The target is a polymerase beta nucleotidyltransferase domain-containing protein from Candidatus Roizmanbacteria, possibly a single domain of it. Its binding site is a largely helical surface that mixes nonpolar and charged side chains.

Target sequence: MDSKILKQIELIGKSHNLDFVILHGSKVTGRSINPESDTDIAIYRKGGFETSEYTKLHSKFLELFGDEIDFKTLHRKNPLFLFEVIKDGQLLYGDEACYNDFIINILNRYRDIKPLLDLREKCLGKKNIQLQQLYA

The starting design is a 94-residue minibinder that meets the site with two helices: SEERERRLRELRRQLRRLKRLMRRLLRLAAEFLEDVSASSSSSSDDDDDEEEEEEAASSKEDREYLEVLSRYAALLKAQIARAEEKLAELASSS

Here is the predicted structure of the unmutated complex.
Amino acid sequence: MDSKILKQIELIGKSHNLDFVILHGSKVTGRSINPESDTDIAIYRKGGFETSEYTKLHSKFLELFGDEIDFKTLHRKNPLFLFEVIKDGQLLYGDEACYNDFIINILNRYRDIKPLLDLREKCLGKKNIQLQQLYA
Amino acid sequence: SEERERRLRELRRQLRRLKRLMRRLLRLAAEFLEDVSASSSSSSDDDDDEEEEEEAASSKEDREYLEVLSRYAALLKAQIARAEEKLAELASSS
Repeated sequence: MDSKILKQIELIGKSHNLDFVILHGSKVTGRSINPESDTDIAIYRKGGFETSEYTKLHSKFLELFGDEIDFKTLHRKNPLFLFEVIKDGQLLYGDEACYNDFIINILNRYRDIKPLLDLREKCLGKKNIQLQQLYA
Repeated sequence: SEERERRLRELRRQLRRLKRLMRRLLRLAAEFLEDVSASSSSSSDDDDDEEEEEEAASSKEDREYLEVLSRYAALLKAQIARAEEKLAELASSS
């Protein structure tokens, strides 16, 4: 990440009292098959954002990264989505302690739903086999 | 000196918080491994080839979750080491 861009992210984060900013997705891992992959940026602040403030933040990050940005908050997201974010997330700005606590909370939430996901997968597998047998 | 004492207190507080987070992460890892072990035992009931494919997918997700746990344990360990190093340096600098 360009140090000039990181400095700008710091200025935005302080101005809006962000707890942290995360880079995630294929650009973090370096495993992007498509060199035109979007830059995935996620932001967080305890208490959330008013719509007008979110719009201002979105505009500021668009100016910084251009049209290739996928910009989002981490509020009110399901555990499956949040796990994908933290799987390869890299802290660009913010409080390390807040970020670490967020990570552990997501890992707990994902673990809590894992048995239900495994059960659903088995049920879908059985239904598909039954359908294949019916149409044979 | 007063500044030095303030920095020491801040580092000690940071270190306590990081160690608490590490304990939470390690507890989560232990609980997950226990859950995975119990799940594997219950699946030995069915021995058909179709379940091998589903078990492989489940094993991949379990391995991926453990890899993420390991990654964040390493990050916390590094953060703790940095805080301990700074604390030792500041405490010895009279």

All structures and binding changes here are computational predictions, not measurements. Each candidate carries replacements in the binder and is compared with the parent, the best design so far.

The first candidate pairs R24E with L75I. Binder Arg24 forms a salt bridge with target Asp101 and rests on Ile104, while binder Leu75 has no lasting contact. Computed binding is essentially unchanged. Glu24 loses the bridge but still meets target Ile104, and Ile75 stays unengaged, suggesting that the bridge is dispensable here.

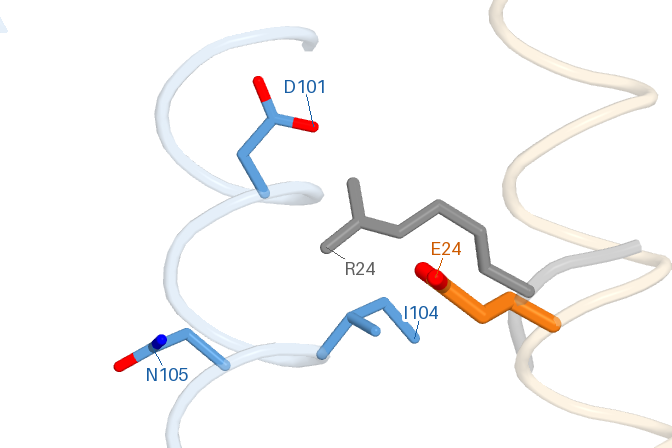
R24E near target Asp101, Ile104 and Asn105, with the old side chain gray, the new one orange and target residues blue. Here and below, any dashes link polar atoms that lie close in one sampled model; the text counts only contacts that most of the models share.

L21Y replaces a first-helix leucine lying against target Asn100, Asp101 and Ile104. The candidate scores level with the parent. Tyr21 keeps those contacts and hydrogen-bonds to target Asp101 and the Ala97 backbone. The gain may be offset as binder Leu28 leaves target Leu107 and binder Leu76 leaves target Asn100.

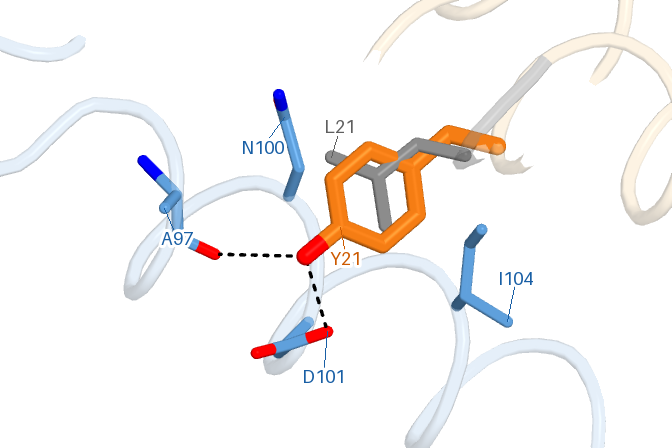
L21Y near target Ala97, Asn100, Asp101 and Ile104.

R24Y, E61P and Q79L alter the arginine paired with target Asp101, a glutamate near the like-charged target Asp118, and a glutamine that touches target Glu96 and hydrogen-bonds to Asn100. Together they are predicted to weaken binding greatly. No reliable binding arrangement emerges. Proline may disrupt the second helix, but lost polar contacts could also contribute.

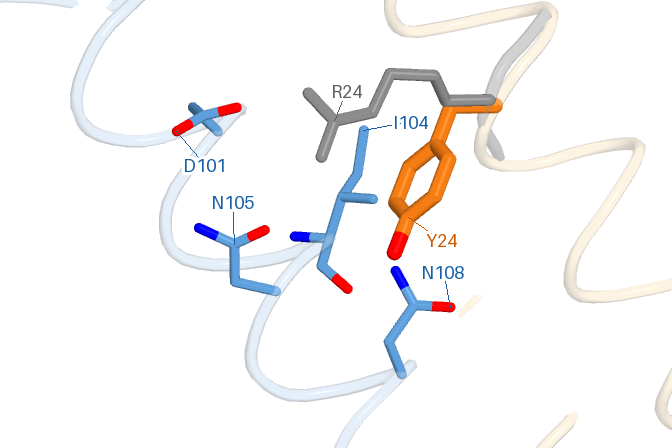
R24Y, overlaid on the parent's pose, near target Asp101, Ile104, Asn105 and Asn108.

R17E, R24I and L25Y all fall in the first helix, where Arg17 meets target Ala97, Arg24 bridges to target Asp101, and both Arg24 and Leu25 contact target Ile104. Computed binding drops sharply. The model cannot place the binder with confidence. Removing positive charge beside an acidic patch and crowding target Ile104 are both plausible causes.

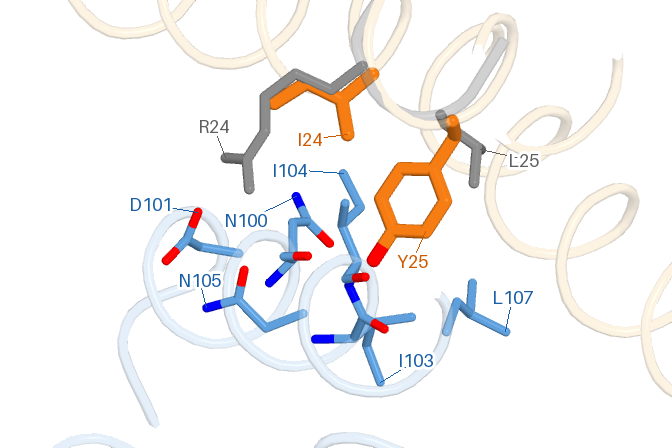
L25Y and R24I, overlaid on the parent's pose, near target Asp101, Ile104 and Leu107.

R7Y and E10L replace two early first-helix residues, neither in sustained contact with the target. This candidate scores above the parent and takes its place. The new side chains also stay clear, but binder Gln14 gains a hydrogen bond to target Asp95, and binder Leu18 and Leu21 settle against target Ala97. The effect appears indirect, perhaps through the seating of the helix.

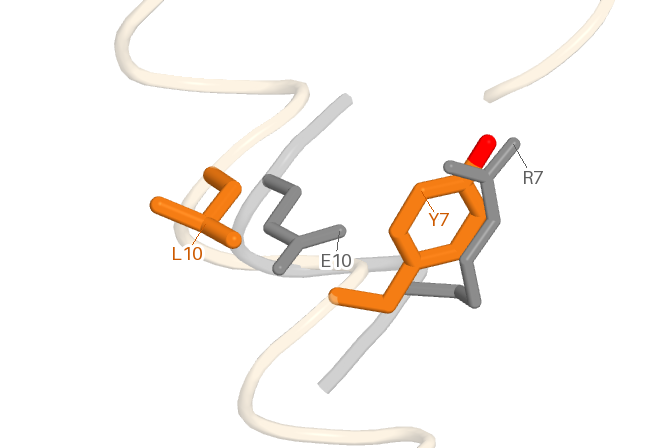
R7Y and E10L, with no target residue close enough to draw.

E31D and F32M change a glutamate that forms a salt bridge with target Arg111 and a phenylalanine that grazes it. The pair is predicted to weaken binding severely. The resulting pose is uncertain. The shorter aspartate may not reach the arginine, although the loss of the aromatic ring could matter too.

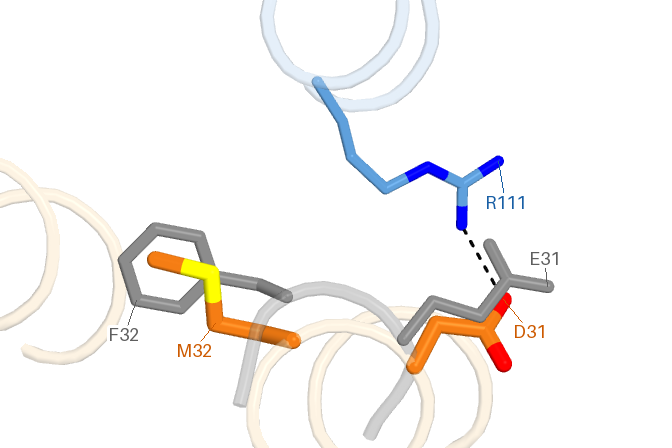
E31D and F32M near target Arg111.

R24E is next tested alone, on a parent whose Arg24 hydrogen-bonds to target Asn105 as well as contacting Asp101 and Ile104. It scores far below the parent. No dependable pose is found. Repulsion from target Asp101 is possible, but the first candidate tolerated this replacement, so any such cost depends on context.

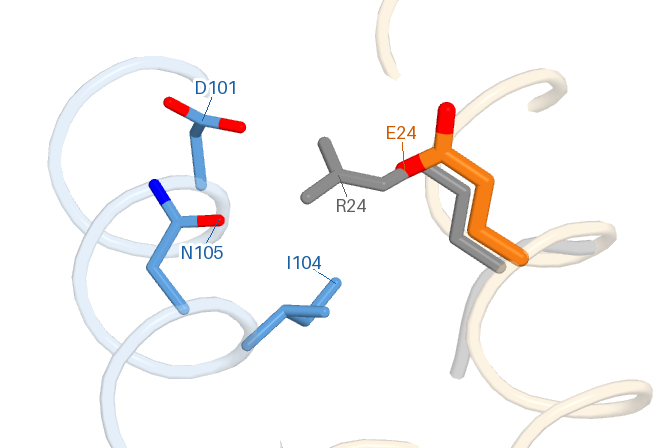
R24E, overlaid on the parent's pose, near target Asp101, Ile104 and Asn105.

V68I enlarges a second-helix valine nestled against target Phe83 and Lys87. Computed binding goes down steeply. The binder has no well-defined placement, which suggests that this spot lacks room for even one more methyl group.

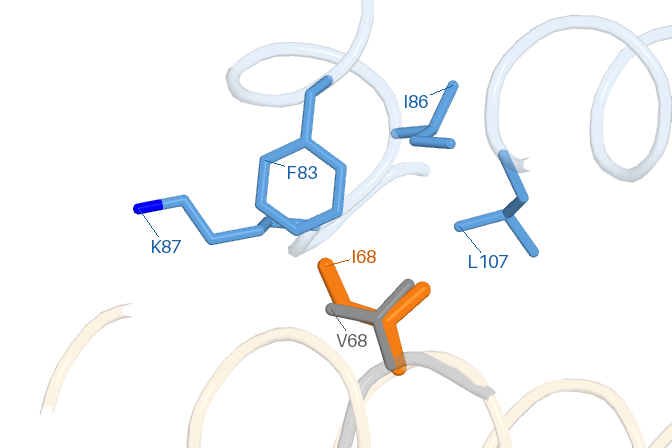
V68I, overlaid on the parent's pose, near target Phe83, Ile86, Lys87 and Leu107.

E54W replaces a second-helix glutamate that makes no persistent target contact in this parent. It is predicted to strengthen binding greatly, and the candidate becomes the parent. The binder adopts a different pose, with its Leu25, Asp62 and Tyr65 against target Leu116. Trp54 itself finds no stable partner, so its contacts do not explain the gain.

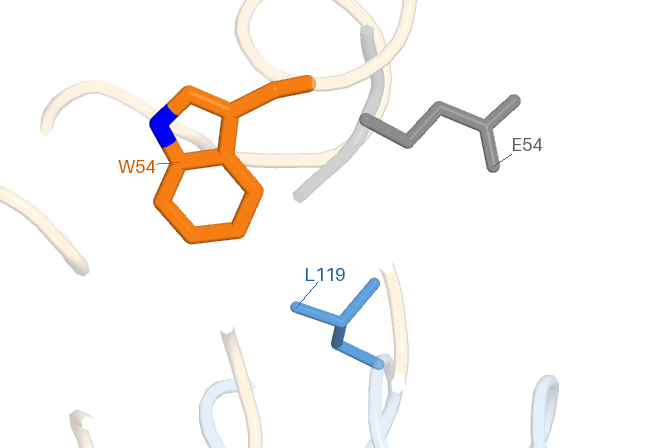
E54W near target Leu119.

The next candidate combines D48S, Y65F and R71K. Binder Asp48 is an unengaged loop residue. Tyr65 lies against target Phe83, Leu107, Tyr110 and Leu116 and hydrogen-bonds to the Leu107 backbone, while Arg71 bonds to the backbone of target Lys87 and Gly89. Computed binding goes down. Ser48 remains free and Lys71 keeps the backbone bonds, but Phe65 lacks the bonding hydroxyl. The pose shifts, giving up target Leu116 and bringing binder Glu61 near target Asp118, either of which may be costly.

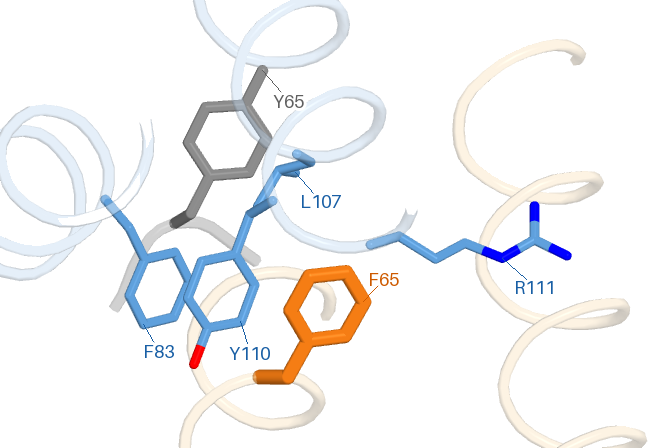
Y65F near target Phe83, Leu107, Tyr110 and Arg111, with the parent overlaid on the new pose.

R24E, Y65F and L76Q alter an arginine now near the like-charged target Arg111, the same tyrosine, and a leucine that brushes target Asn100. The candidate scores well below the parent. In a shifted pose, Glu24 approaches target Asp101, Phe65 trades target Leu116 for Arg111 and loses its hydrogen bond, and Gln76 rests on target Asn100. Binder Tyr7 also leaves target Asp95 and Ala97, where binder Arg17 moves in. Charge repulsion may contribute, but no cause is isolated.

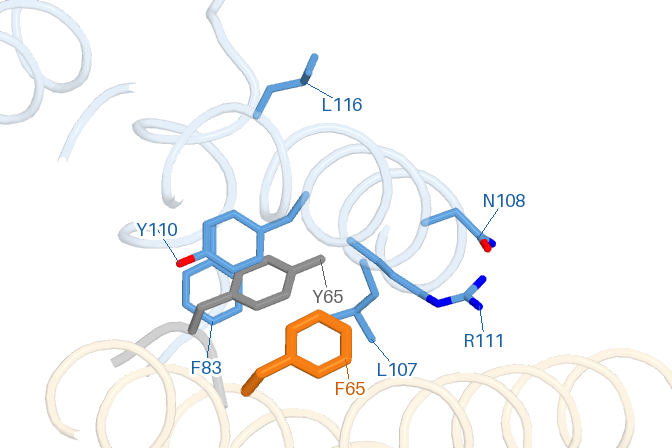
Y65F near target Phe83, Leu107, Tyr110, Arg111 and Leu116.

R17Q, S58K and E61G replace an arginine on target Ile104, an unengaged serine, and a glutamate that skims target Tyr110, Lys114 and Leu116. Computed binding holds steady. Gln17 keeps target Ile104, Lys58 lightly meets target Lys114 and Asp118, and Gly61 touches nothing consistently. The pose shifts away from target Leu116, so that contact seems not to be essential.

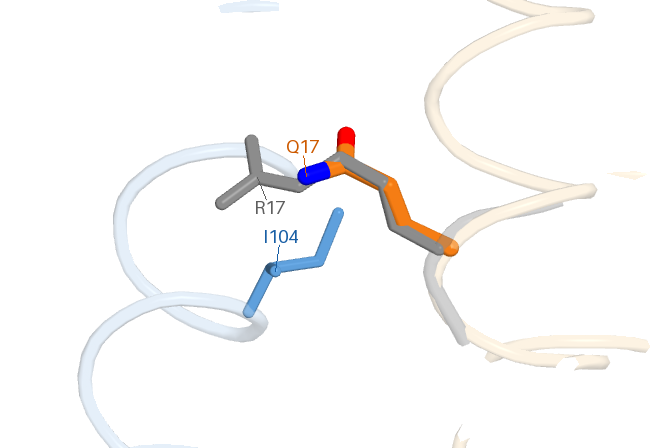
R17Q near target Ile104, with the parent overlaid on the new pose.

F32L, S39A and Y65F change a phenylalanine now against target Cys123, a serine without target contacts, and the tyrosine bonded to target Leu107. They are predicted to weaken binding substantially. The pose cannot be assigned reliably. Trimming both aromatic residues may loosen the fit, though their effects cannot be separated.

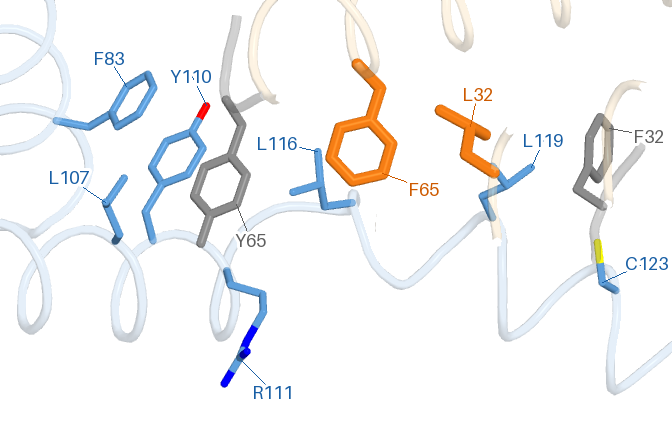
Y65F and F32L, overlaid on the parent's pose, near target Phe83, Leu107, Tyr110 and Cys123.

E61G, Y65F and L76Q together replace the glutamate skimming target Lys114, the tyrosine among target Phe83, Leu107 and Tyr110, and the leucine at the edge of target Asn100. Computed binding goes up, and all three pass into the new parent. In a different pose, Gly61 just reaches target Lys114, Phe65 retains those three neighbors, and Gln76 lies on target Asn100. Each replacement appeared earlier without a gain, so the combination probably matters. Glycine may help by removing a negative charge that would otherwise sit near target Asp118.

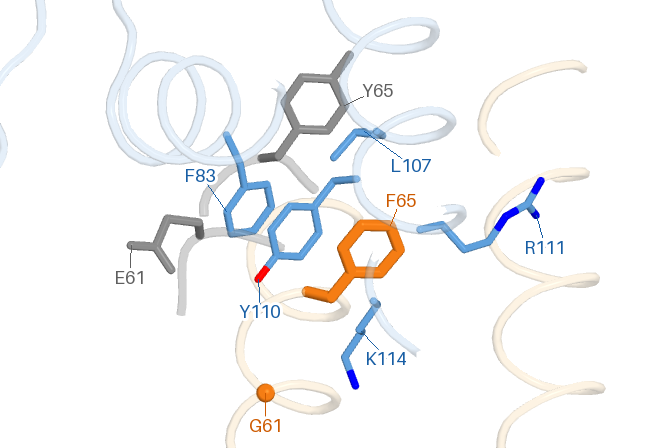
Y65F and E61G near target Phe83, Leu107, Tyr110 and Lys114, with the parent overlaid on the new pose.

R24E is tested alone on this parent, where Arg24 again engages target Asp101, Ile104 and Asn105. The two designs score about the same. Glu24 sits near the like-charged target Asp101, and binder Glu50 loses target Ile129. These contacts do not explain why the replacement is tolerated here and not in the earlier solo test.

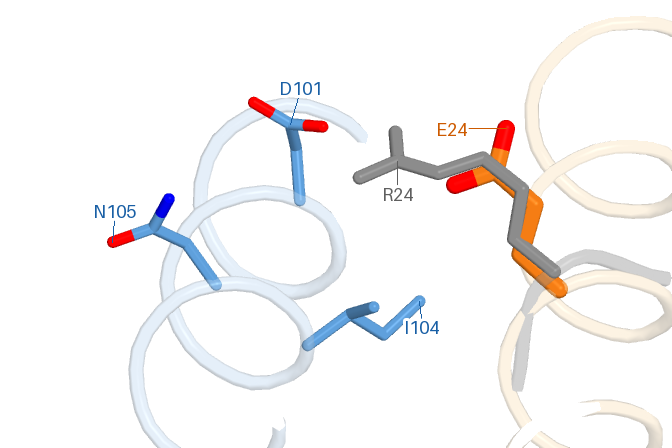
R24E near target Asp101, Ile104 and Asn105.

E51A and A57R change a glutamate that grazes target Lys122 and an alanine with no regular contact. No appreciable change in binding is predicted. Ala51 falls out of contact and Arg57 only brushes target Glu121, consistent with both positions being peripheral.

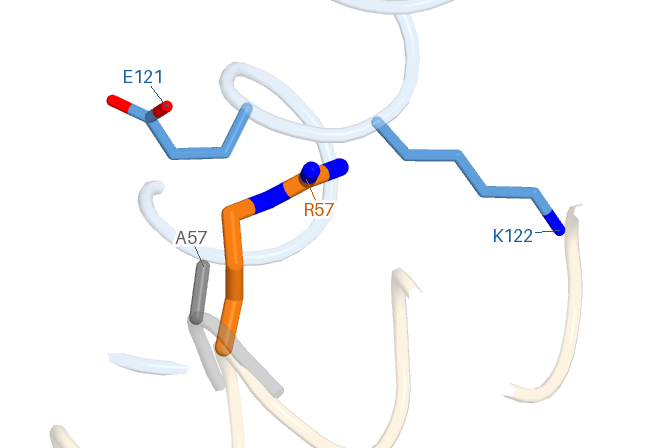
A57R near target Glu121 and Lys122.

L18I and L28N replace first-helix leucines, one against target Glu96 and Ala97, the other against target Leu107, Asn108 and Arg111. The candidate scores far below the parent. Ile18 makes only glancing contact, Asn28 exchanges its packing for a hydrogen bond to target Asn108, and binder Glu64 leaves target Phe83 and Lys87. A small polar group probably covers this surface less well than leucine, though either replacement could be responsible.

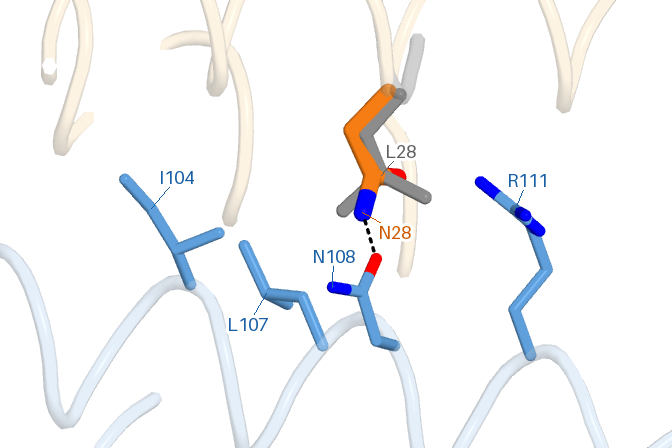
L28N near target Ile104, Leu107, Asn108 and Arg111.

L18V, R24K and E50D shorten the leucine on target Glu96 and Ala97, the arginine bridging to target Asp101, and a glutamate that lies along target Gly125, Lys126 and Ile129 and bonds to the Lys126 backbone. Computed binding falls. Val18 keeps only target Ala97, Lys24 scarcely reaches target Ile104, and Asp50 retains only packing on target Lys126. Reduced reach is a likely shared cause.

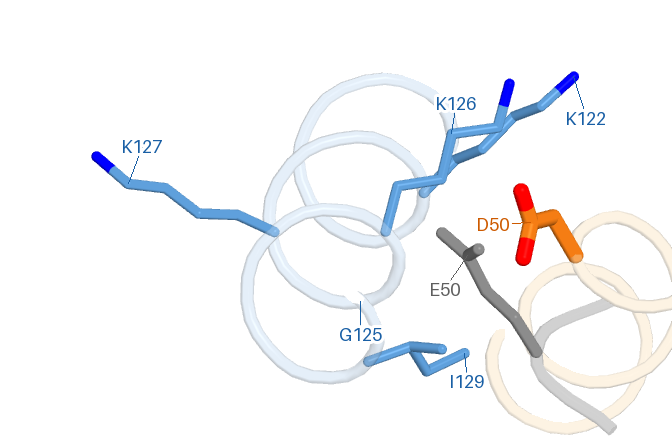
E50D near target Gly125, Lys126 and Ile129.

The best design carries R7Y, E10L, E54W, E61G, Y65F and L76Q. It scores far above the start, with a confidently predicted interface in which Trp54 now rests on target Glu121 and Lys122.

Final sequence: SEERERYLRLLRRQLRRLKRLMRRLLRLAAEFLEDVSASSSSSSDDDDDEEEEWEAASSKGDREFLEVLSRYAALQKAQIARAEEKLAELASSS

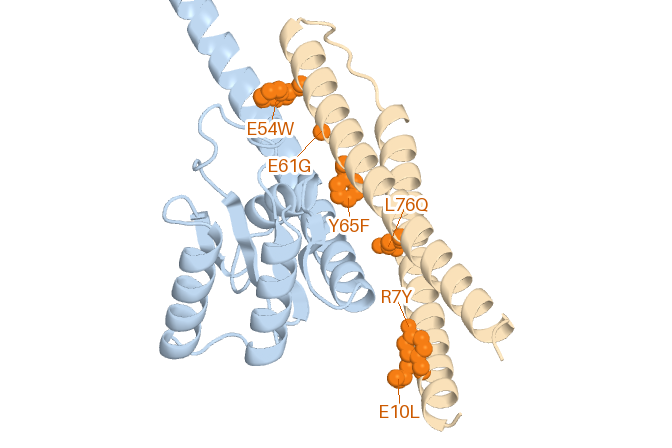
The final complex, with the target pale blue, the binder pale orange and side chains that differ from the start as orange spheres.

Against this target, the predictions favor a row of leucines at binder positions 18, 21, 25 and 28, covering the target helix from Glu96 through Ile104 to Arg111, with tyrosine tolerated at 21. On the second helix they favor a compact Val68 against target Phe83 and Lys87, an aromatic ring at 65 among target Phe83, Leu107 and Tyr110, and tryptophan at 54. Phenylalanine at 65 is favored only alongside Gly61 and Gln76. Binder Tyr72, never varied, packs and hydrogen-bonds at target Ile86 and Tyr99.

Complementary charges surround this core: binder Arg17, Arg24 and Arg82 meet target Asp95, Asp101 and Glu96, while binder Glu31, Asp62 and Glu64 meet target Arg111, Lys114 and Lys87. Arginine is the safer choice at 24, since glutamate ranges from neutral to strongly unfavorable. The predictions argue against extra bulk at 68 and, less certainly because these came in combinations, against proline within the second helix, a polar residue at 28, a branched substitute at 18 and shorter acids at 31 and 50.